Student: Which surface does this nanobody cover on its target, a glutaredoxin domain-containing protein from Actinomycetota? Here are the sequences, each numbered sequentially along its chain.

Target: MSAVEIEFYWRPGCGFCSALHRPLAASGLPVREINIWDDPAGAARVREIADGTETVPTVVVGERTFVNPSWAEVEAAYKAETA

Starting binder: QVQLQESGGGLVQPGGSLRLSCAASGRSISGYAMGWFRQAPGKGREFVASIRSFYDSTDYTDSVKGRFTISRDNAKNTMYLQMNNLKPEDTATYYCARALSYEGLRSPDAYKHWGQGTQVTVSS

Co-folded model of the target and the binder:
Amino acid sequence: MSAVEIEFYWRPGCGFCSALHRPLAASGLPVREINIWDDPAGAARVREIADGTETVPTVVVGERTFVNPSWAEVEAAYKAETA
Amino acid sequence: QVQLQESGGGLVQPGGSLRLSCAASGRSISGYAMGWFRQAPGKGREFVASIRSFYDSTDYTDSVKGRFTISRDNAKNTMYLQMNNLKPEDTATYYCARALSYEGLRSPDAYKHWGQGTQVTVSS
């Protein structure tokens, strides 16, 4: 059992968020889906990652952070964290 | 570690209403899918409803559609089940749960953390 959860930061109306969410949800991997419009701490976390912007989708896997990644990048990061 | 506690169960007449609450402590429910299950004596745990974090998307078992409404309040770290037009067949112990993954939310296997249950009895 891994303690690592994928942190997926999104907001309503974000097309790239929906596109990344599809393979993420289908993967069955442990994920937390944080709506930055409803979660000020989540918005602040994105601003730390995205150079002061609230650009989403933003993903955290352990110590790795990504702004607008592909599914392949997220999956590879997860495998690296759990190997 | 998250602790889940159901409340709001009780004895109610057919056609009545109850609102169940699932209060979480220790860890947040924000960002996680949540579900309600129920178990009648001699039966397995039956899926009732789920709510996903992404767009608060909901799903219901057919027998409760239009009568039950699942909702969540992340600020209060609480999930709810509004049960209207209750029927004797709804009599069961109701459990809330927090999912680890989003595949198979109708299955108890998708859920790692469970409450202790609250009894709902619908009897004339």

Tutor: It covers a strand running through Val31, Arg32 and Glu33, the loop just before it, and a neighbouring patch formed by Phe8, Trp10, Pro12 and His21. The binder's CDR1 lies along the strand, CDR2 meets the patch, and CDR3 reaches the loop. All structures and binding outcomes here are computed predictions, not measurements.

Student: Would p.Ser30Arg, p.Phe54Pro and p.Lys112Ser together change how the starting design binds?

Tutor: Yes, binding is predicted to be far weaker. In the starting design, Ser30 makes a backbone hydrogen bond to the target's Arg32, Phe54 rests against Phe8, Trp10 and His21, and Lys112 has no lasting contact. The mutant cannot be placed reliably on the target. Losing the aromatic ring is a plausible cause, but the edits cannot be separated here.

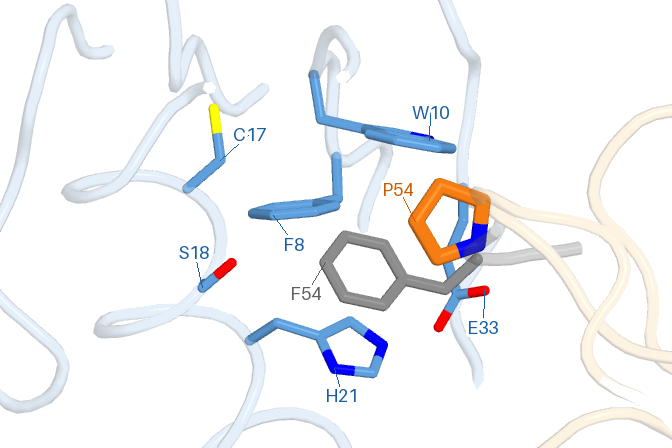
The p.Phe54Pro edit, overlaid on the earlier pose near target Phe8, Trp10 and His21, with the old side chain gray, the new one orange and target residues blue. The close-ups each come from a single predicted structure, whose polar contacts are dashed; only those that persist from model to model count as bonds in the text.

Student: Consider p.Tyr55Phe. Does it raise, lower or preserve binding?

Tutor: It lowers predicted binding sharply. The binder's Tyr55 lies against the target's Trp10 and Pro12 and hydrogen-bonds to the backbone of Gly13. Phenylalanine keeps the ring and lacks only the hydroxyl, yet no dependable complex emerges. That suggests the hydroxyl helps anchor this loop.

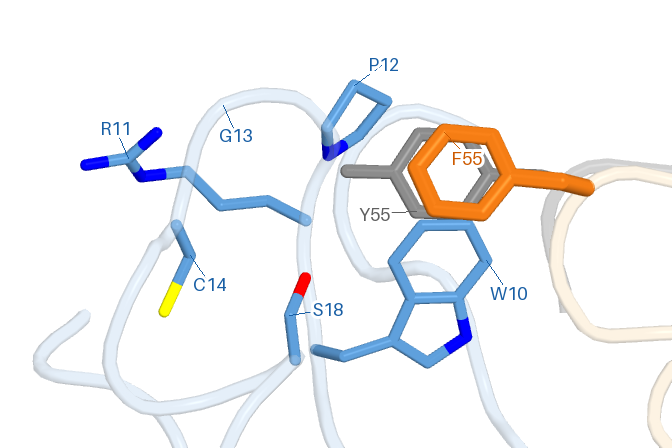
The p.Tyr55Phe edit beside target Trp10, Pro12 and Gly13.

Student: What outcome is expected for p.Ser53Arg?

Tutor: Binding is likely to be severely impaired. The binder's Ser53 hydrogen-bonds to the backbone of the target's Glu33, and with arginine the binding mode becomes uncertain. A positive charge near a glutamate sounds attractive, but such a long side chain probably lacks room so close to the strand.

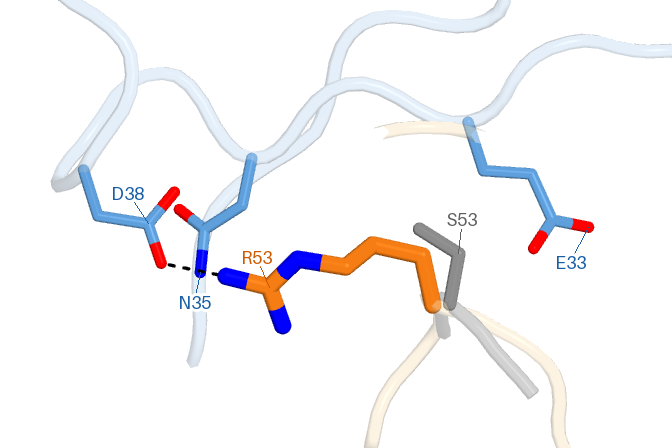
The p.Ser53Arg edit near target Glu33, Asn35 and Asp38.

Student: Is combining p.Tyr32Trp, p.Tyr55Arg and p.Leu100Val worth it?

Tutor: Probably not, as predicted binding falls steeply. The binder's Tyr32 hydrogen-bonds to the target's Glu5 and leans on Arg32, Leu100 sits against Pro30, and Tyr55 holds the Gly13 loop. The mutant has no trustworthy placement. Replacing Tyr55 might be enough to explain that, although the other edits could contribute.

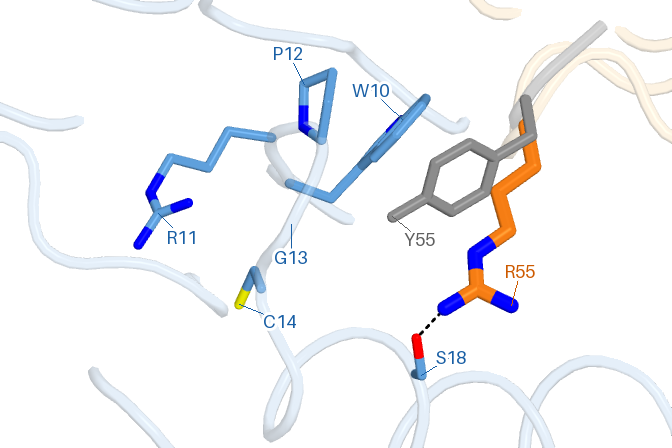
The p.Tyr55Arg edit beside target Trp10, Pro12 and Gly13.

Student: Does p.Tyr55Met disrupt association with the target?

Tutor: Yes, badly, according to the prediction, which finds no convincing arrangement. Methionine is hydrophobic and flexible, but it offers neither a flat ring for the target's Trp10 and Pro12 nor a hydroxyl for Gly13. Hydrophobicity alone seems insufficient.

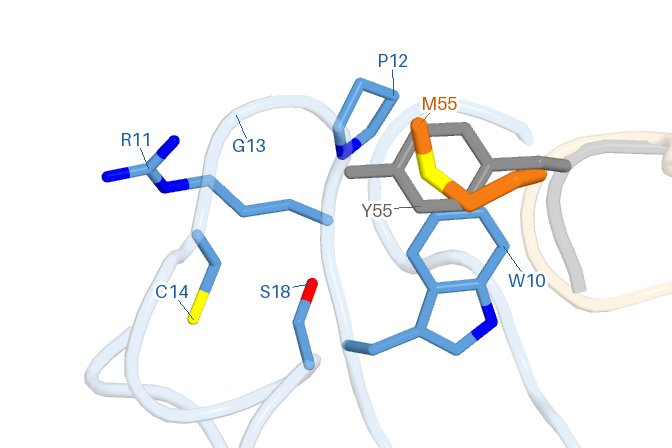
The p.Tyr55Met edit beside target Trp10, Pro12 and Gly13.

Student: How would you characterise the impact of p.Phe54Thr on the bound state?

Tutor: The modelled bound state is greatly destabilised, with no well-defined orientation left. The binder's Phe54 sits among the rings of the target's Phe8, Trp10 and His21, while its backbone bonds to Glu33. Small, polar threonine presumably cannot fill that space. The starting design remains the current lead.

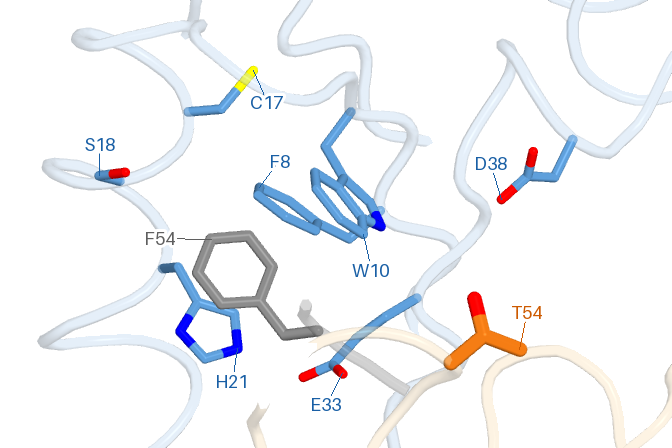
The p.Phe54Thr edit, overlaid on the earlier pose near target Phe8, Trp10 and His21.

Student: Would p.Arg52Lys make any difference?

Tutor: Yes, the mutant is predicted to bind more strongly, and it becomes the current lead. Neither arginine nor lysine at this CDR2 position keeps a steady contact with the target. Elsewhere, the binder's Tyr102 gains contact with the target's His21 and Ala25, and Ser53 trades its bond to the Glu33 backbone for one to the side chain. The effect looks indirect, perhaps through how the loops settle.

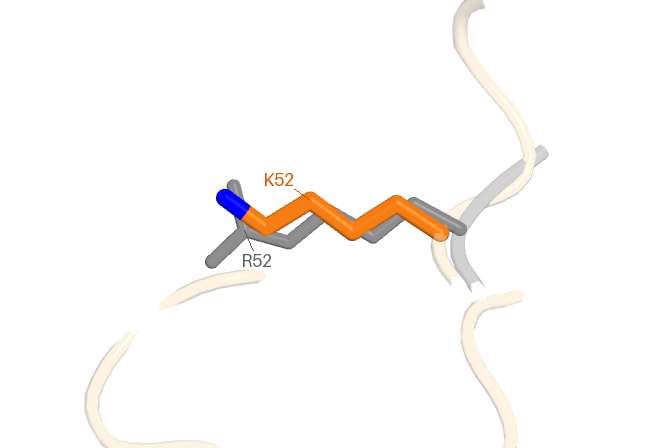
The p.Arg52Lys edit, with no target residue close enough to be drawn.

Student: Take p.Leu100Trp. Does binding rise, fall or hold?

Tutor: It is predicted to fall. In the current lead, the binder's Leu100 forms a backbone-to-backbone hydrogen bond with the target's Val31. Tryptophan loses that bond and lies against Met1 instead. The larger ring may draw CDR3 away from the strand, and its new contact apparently does not compensate.

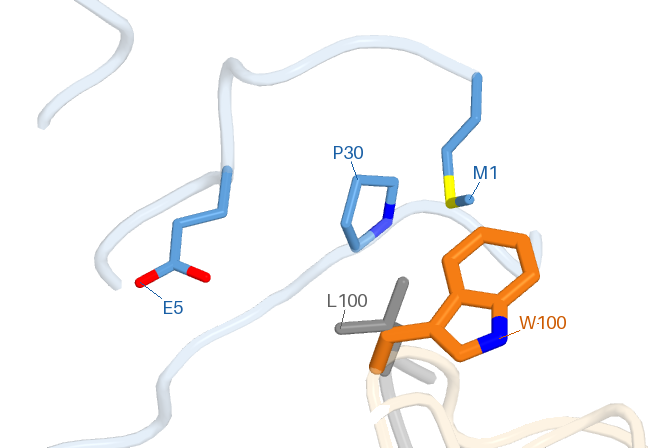
The p.Leu100Trp edit near target Met1, Glu5 and Pro30.

Student: What should I expect from p.Phe54Pro alone?

Tutor: Probably far poorer binding than the current lead. The binder's Phe54 now nestles against the target's Phe8, Trp10, Ser18 and His21, whereas the proline mutant finds no reliable position. Proline removes the aromatic ring and constrains the backbone. Since threonine also fares badly, the missing ring is the simplest shared explanation.

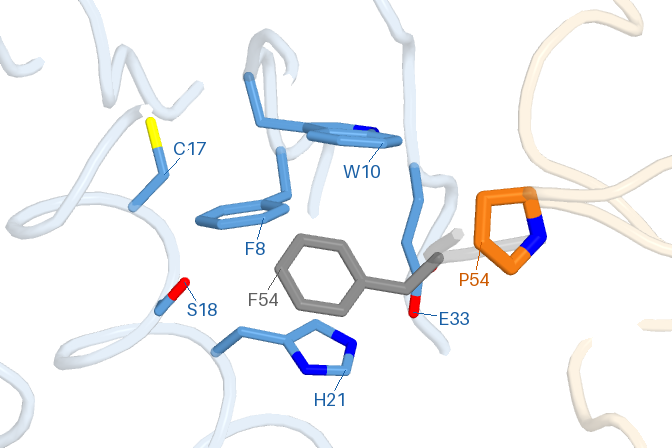
The p.Phe54Pro edit near target Phe8, Trp10, Ser18 and His21.

Student: I'm thinking about p.Tyr102Phe. Is it worthwhile?

Tutor: Probably not, since a large loss of binding is predicted. The binder's Tyr102 rests against the target's His21, Ala25 and Glu33, and hydrogen-bonds to Glu33. With phenylalanine, the complex is no longer predicted with confidence. The hydroxyl seems to matter in this design, possibly because it gives the glutamate a polar partner.

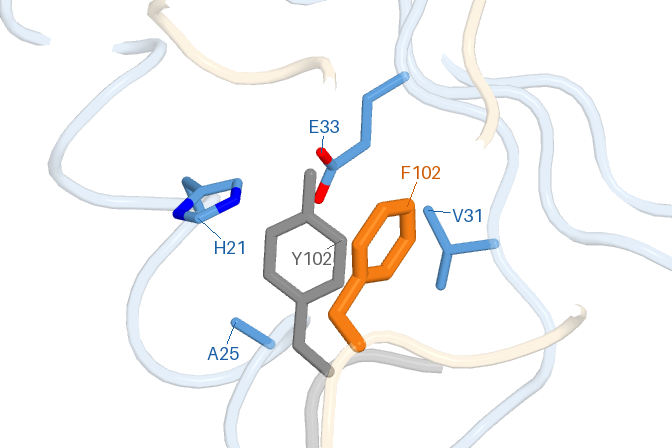
The p.Tyr102Phe edit near target His21, Ala25 and Glu33.

Student: Do p.Gly31Val, p.Ser53Tyr and p.Phe54Met together disrupt association?

Tutor: Yes, predicted association is severely disrupted, and the binder's position is unresolved. Its Gly31 pairs backbone to backbone with the target's Glu33, Ser53 bonds to that same residue, and Phe54 fills the aromatic patch. The mutant adds bulk beside the strand while removing a ring from the patch. Either could be responsible.

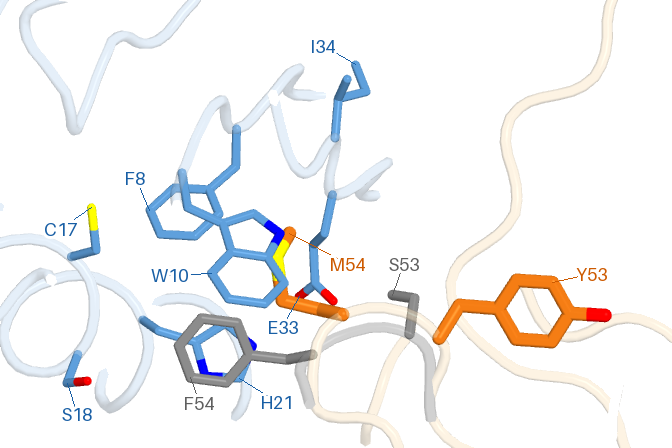
The p.Phe54Met and p.Ser53Tyr edits, overlaid on the earlier pose near target Phe8, Trp10, His21 and Glu33.

Student: What do p.Ser30Asp, p.Gly31Lys and p.Ser53His do to the bound state?

Tutor: They are predicted to destabilise it greatly. The binder's Ser30, Gly31 and Ser53 all hydrogen-bond to the target's Arg32 or Glu33, and the mutant has no credible fit. The new charges look complementary to that pair, but larger side chains may prevent the close approach that backbone bonding needs. No single edit can be blamed.

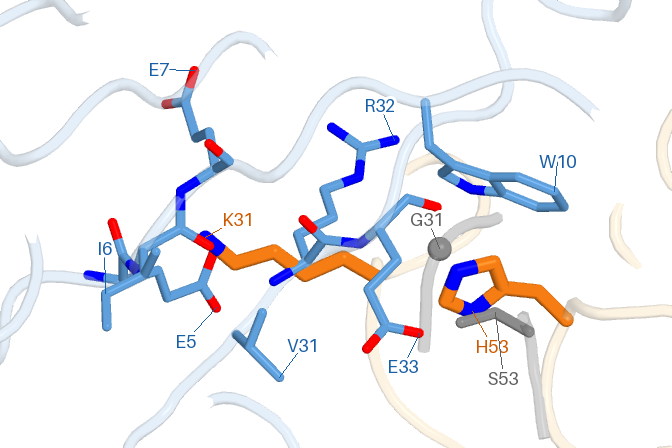
The p.Gly31Lys and p.Ser53His edits, overlaid on the earlier pose near target Val31, Arg32 and Glu33.

Student: Would p.Arg27Tyr, p.Tyr32Trp and p.Glu103Phe bind any differently from the current lead?

Tutor: Yes, more weakly in the prediction. At binder position 32, tryptophan still lies against the target's Glu5 and Arg32 and adds Val31, but tyrosine's hydrogen bond to Glu5 is gone. Position 27 only grazes Glu5 either way, and Phe103 has less contact with Gly28 than Glu103 does. Either loss might outweigh the added aromatic surface.

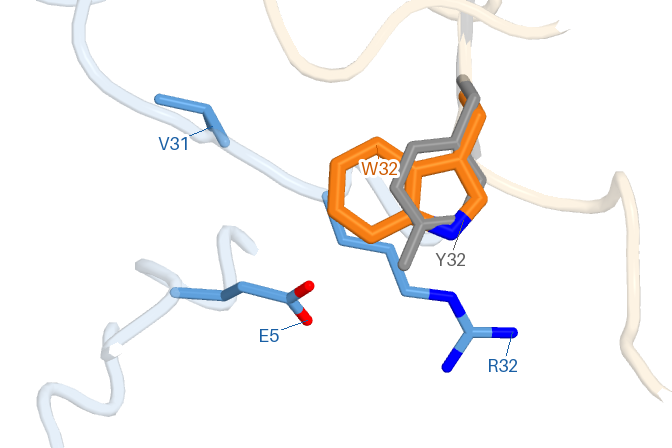
The p.Tyr32Trp edit near target Glu5, Val31 and Arg32.

Student: Consider p.Ser53Ala. Which way does binding move, if at all?

Tutor: Predicted binding rises, so this mutant becomes the current lead. The serine's hydrogen bond to the target's Glu33 disappears, and alanine merely brushes Trp10 and Glu33. Those contacts do not explain the gain. Given the arginine result, I would infer that small size matters more here than hydrogen bonding.

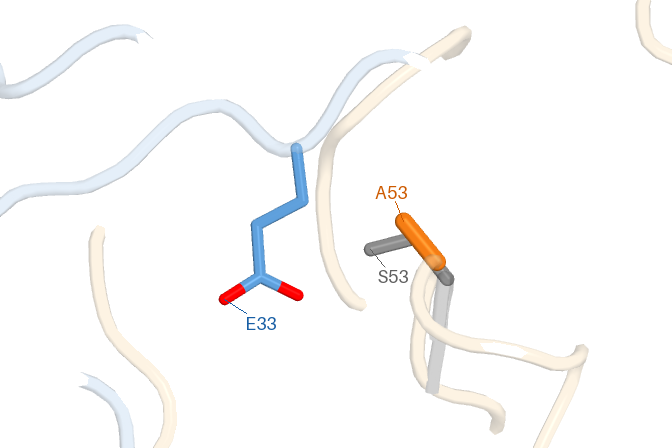
The p.Ser53Ala edit beside target Glu33.

Student: What is the expected outcome of p.Asp56Ile, p.Ser101Thr and p.Glu103Asn?

Tutor: Binding is likely improved, and all of them carry forward into the current lead. The binder's Asn103 hydrogen-bonds to the backbone of the target's Ala25, whereas Glu103 rests on Gly28. Thr101 skims Gly28 through Val31, replacing serine's firmer contact with Gly28, and position 56 has no steady contact before or after.

Elsewhere, the binder's Ser30 and framework Asn74 gain hydrogen bonds to the target's Asp39 and Asp38 respectively, and Phe54 gains contact with Glu33. Tyr102 loses its bond to Glu33, so that bond is not always required. Shedding negative charge may help against this acidic target, but no edit can take the credit alone.

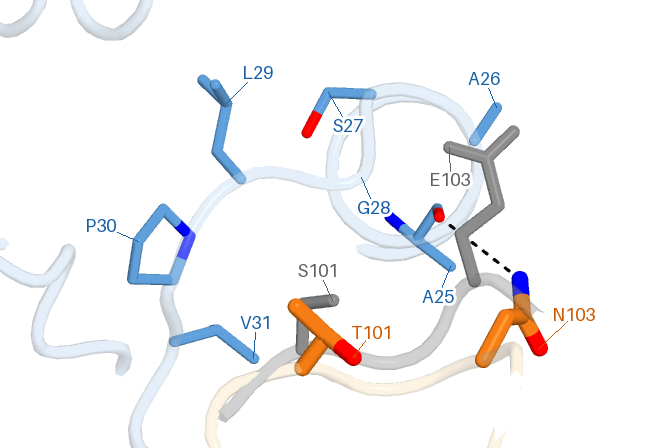
The p.Ser101Thr and p.Glu103Asn edits near target Ala25, Gly28, Leu29, Pro30 and Val31.

Student: Is p.Thr101Asp worth making?

Tutor: Probably not, because predicted binding drops heavily and the placement becomes unreliable. The binder's Thr101 lightly meets the target's Gly28, Leu29, Pro30 and Val31. That stretch offers nonpolar groups and backbone carbonyls, with no positive side chain, so aspartate may be poorly accommodated where neutral serine or threonine fits.

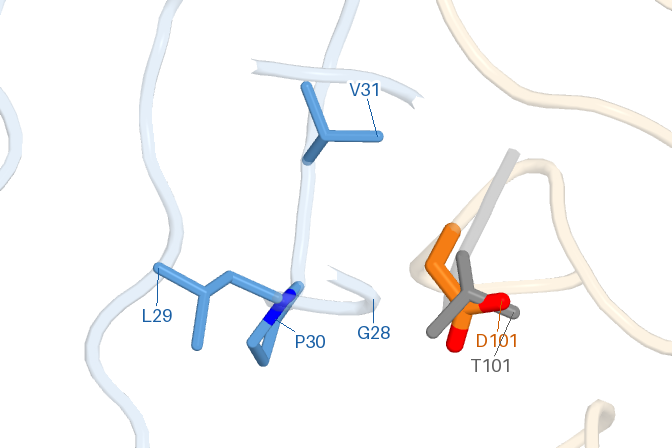
The p.Thr101Asp edit, overlaid on the earlier pose near target Gly28, Leu29, Pro30 and Val31.

Student: Does p.Tyr55Thr disrupt association?

Tutor: Yes, a major disruption is predicted, leaving no dependable complex. Threonine has a hydroxyl, but is probably too short to reach the target's Gly13 or cover Trp10 and Pro12 as tyrosine does. Together with the phenylalanine and methionine results, this suggests a need for both the ring and the hydroxyl at its tip.

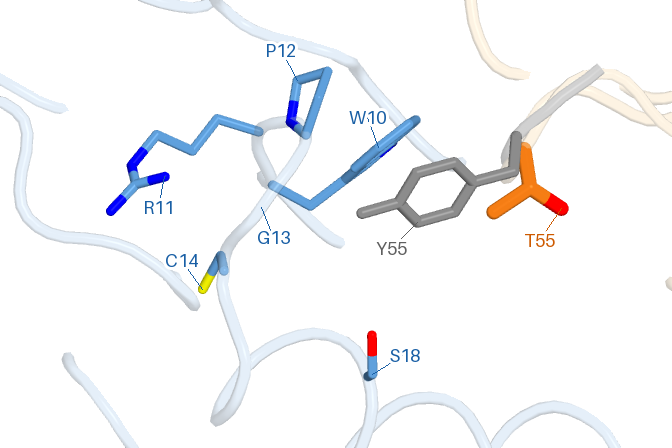
The p.Tyr55Thr edit beside target Trp10, Pro12 and Gly13.

Student: Which design comes out best overall?

Tutor: The one carrying p.Arg52Lys, p.Ser53Ala, p.Asp56Ile, p.Ser101Thr and p.Glu103Asn. It is predicted to bind far better than the start, with a confidently modelled interface.

Final binder: QVQLQESGGGLVQPGGSLRLSCAASGRSISGYAMGWFRQAPGKGREFVASIKAFYISTDYTDSVKGRFTISRDNAKNTMYLQMNNLKPEDTATYYCARALTYNGLRSPDAYKHWGQGTQVTVSS

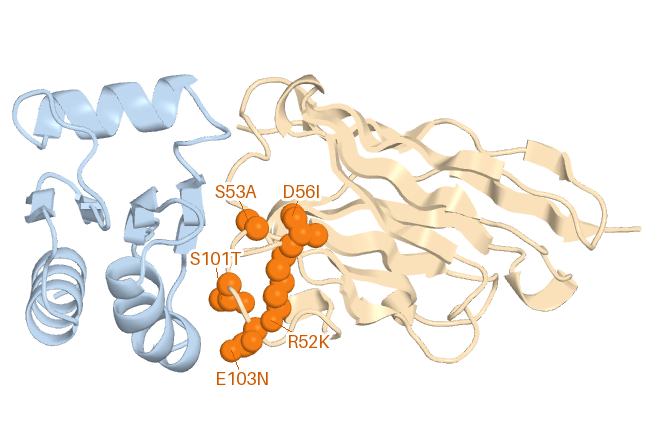
The whole final complex, with the target pale blue, the binder pale orange and side chains that differ from the start as orange spheres.

Student: So what does this target want from a binder?

Tutor: The predictions favor aromatic anchors: binder Phe54 among the target's Phe8, Trp10 and His21, Tyr55 across Trp10 and Pro12 with a bond to Gly13, and Tyr102 against His21 and Ala25. They also favor close backbone bonding from binder Ser30, Gly31 and Leu100 to the target's Val31 to Glu33 strand, with Tyr32 bonded to Glu5, though positions 30 to 32 are only tested in combinations.

Around those anchors, the binder does best with a small alanine at 53, lysine at 52 and a neutral residue at 101. Ile56 and Asn103 are supported only as part of a group. The changes to avoid are removing the ring at 54, dropping the hydroxyl at 55 or 102, adding bulk at 53 or 100, and placing a negative charge at 101.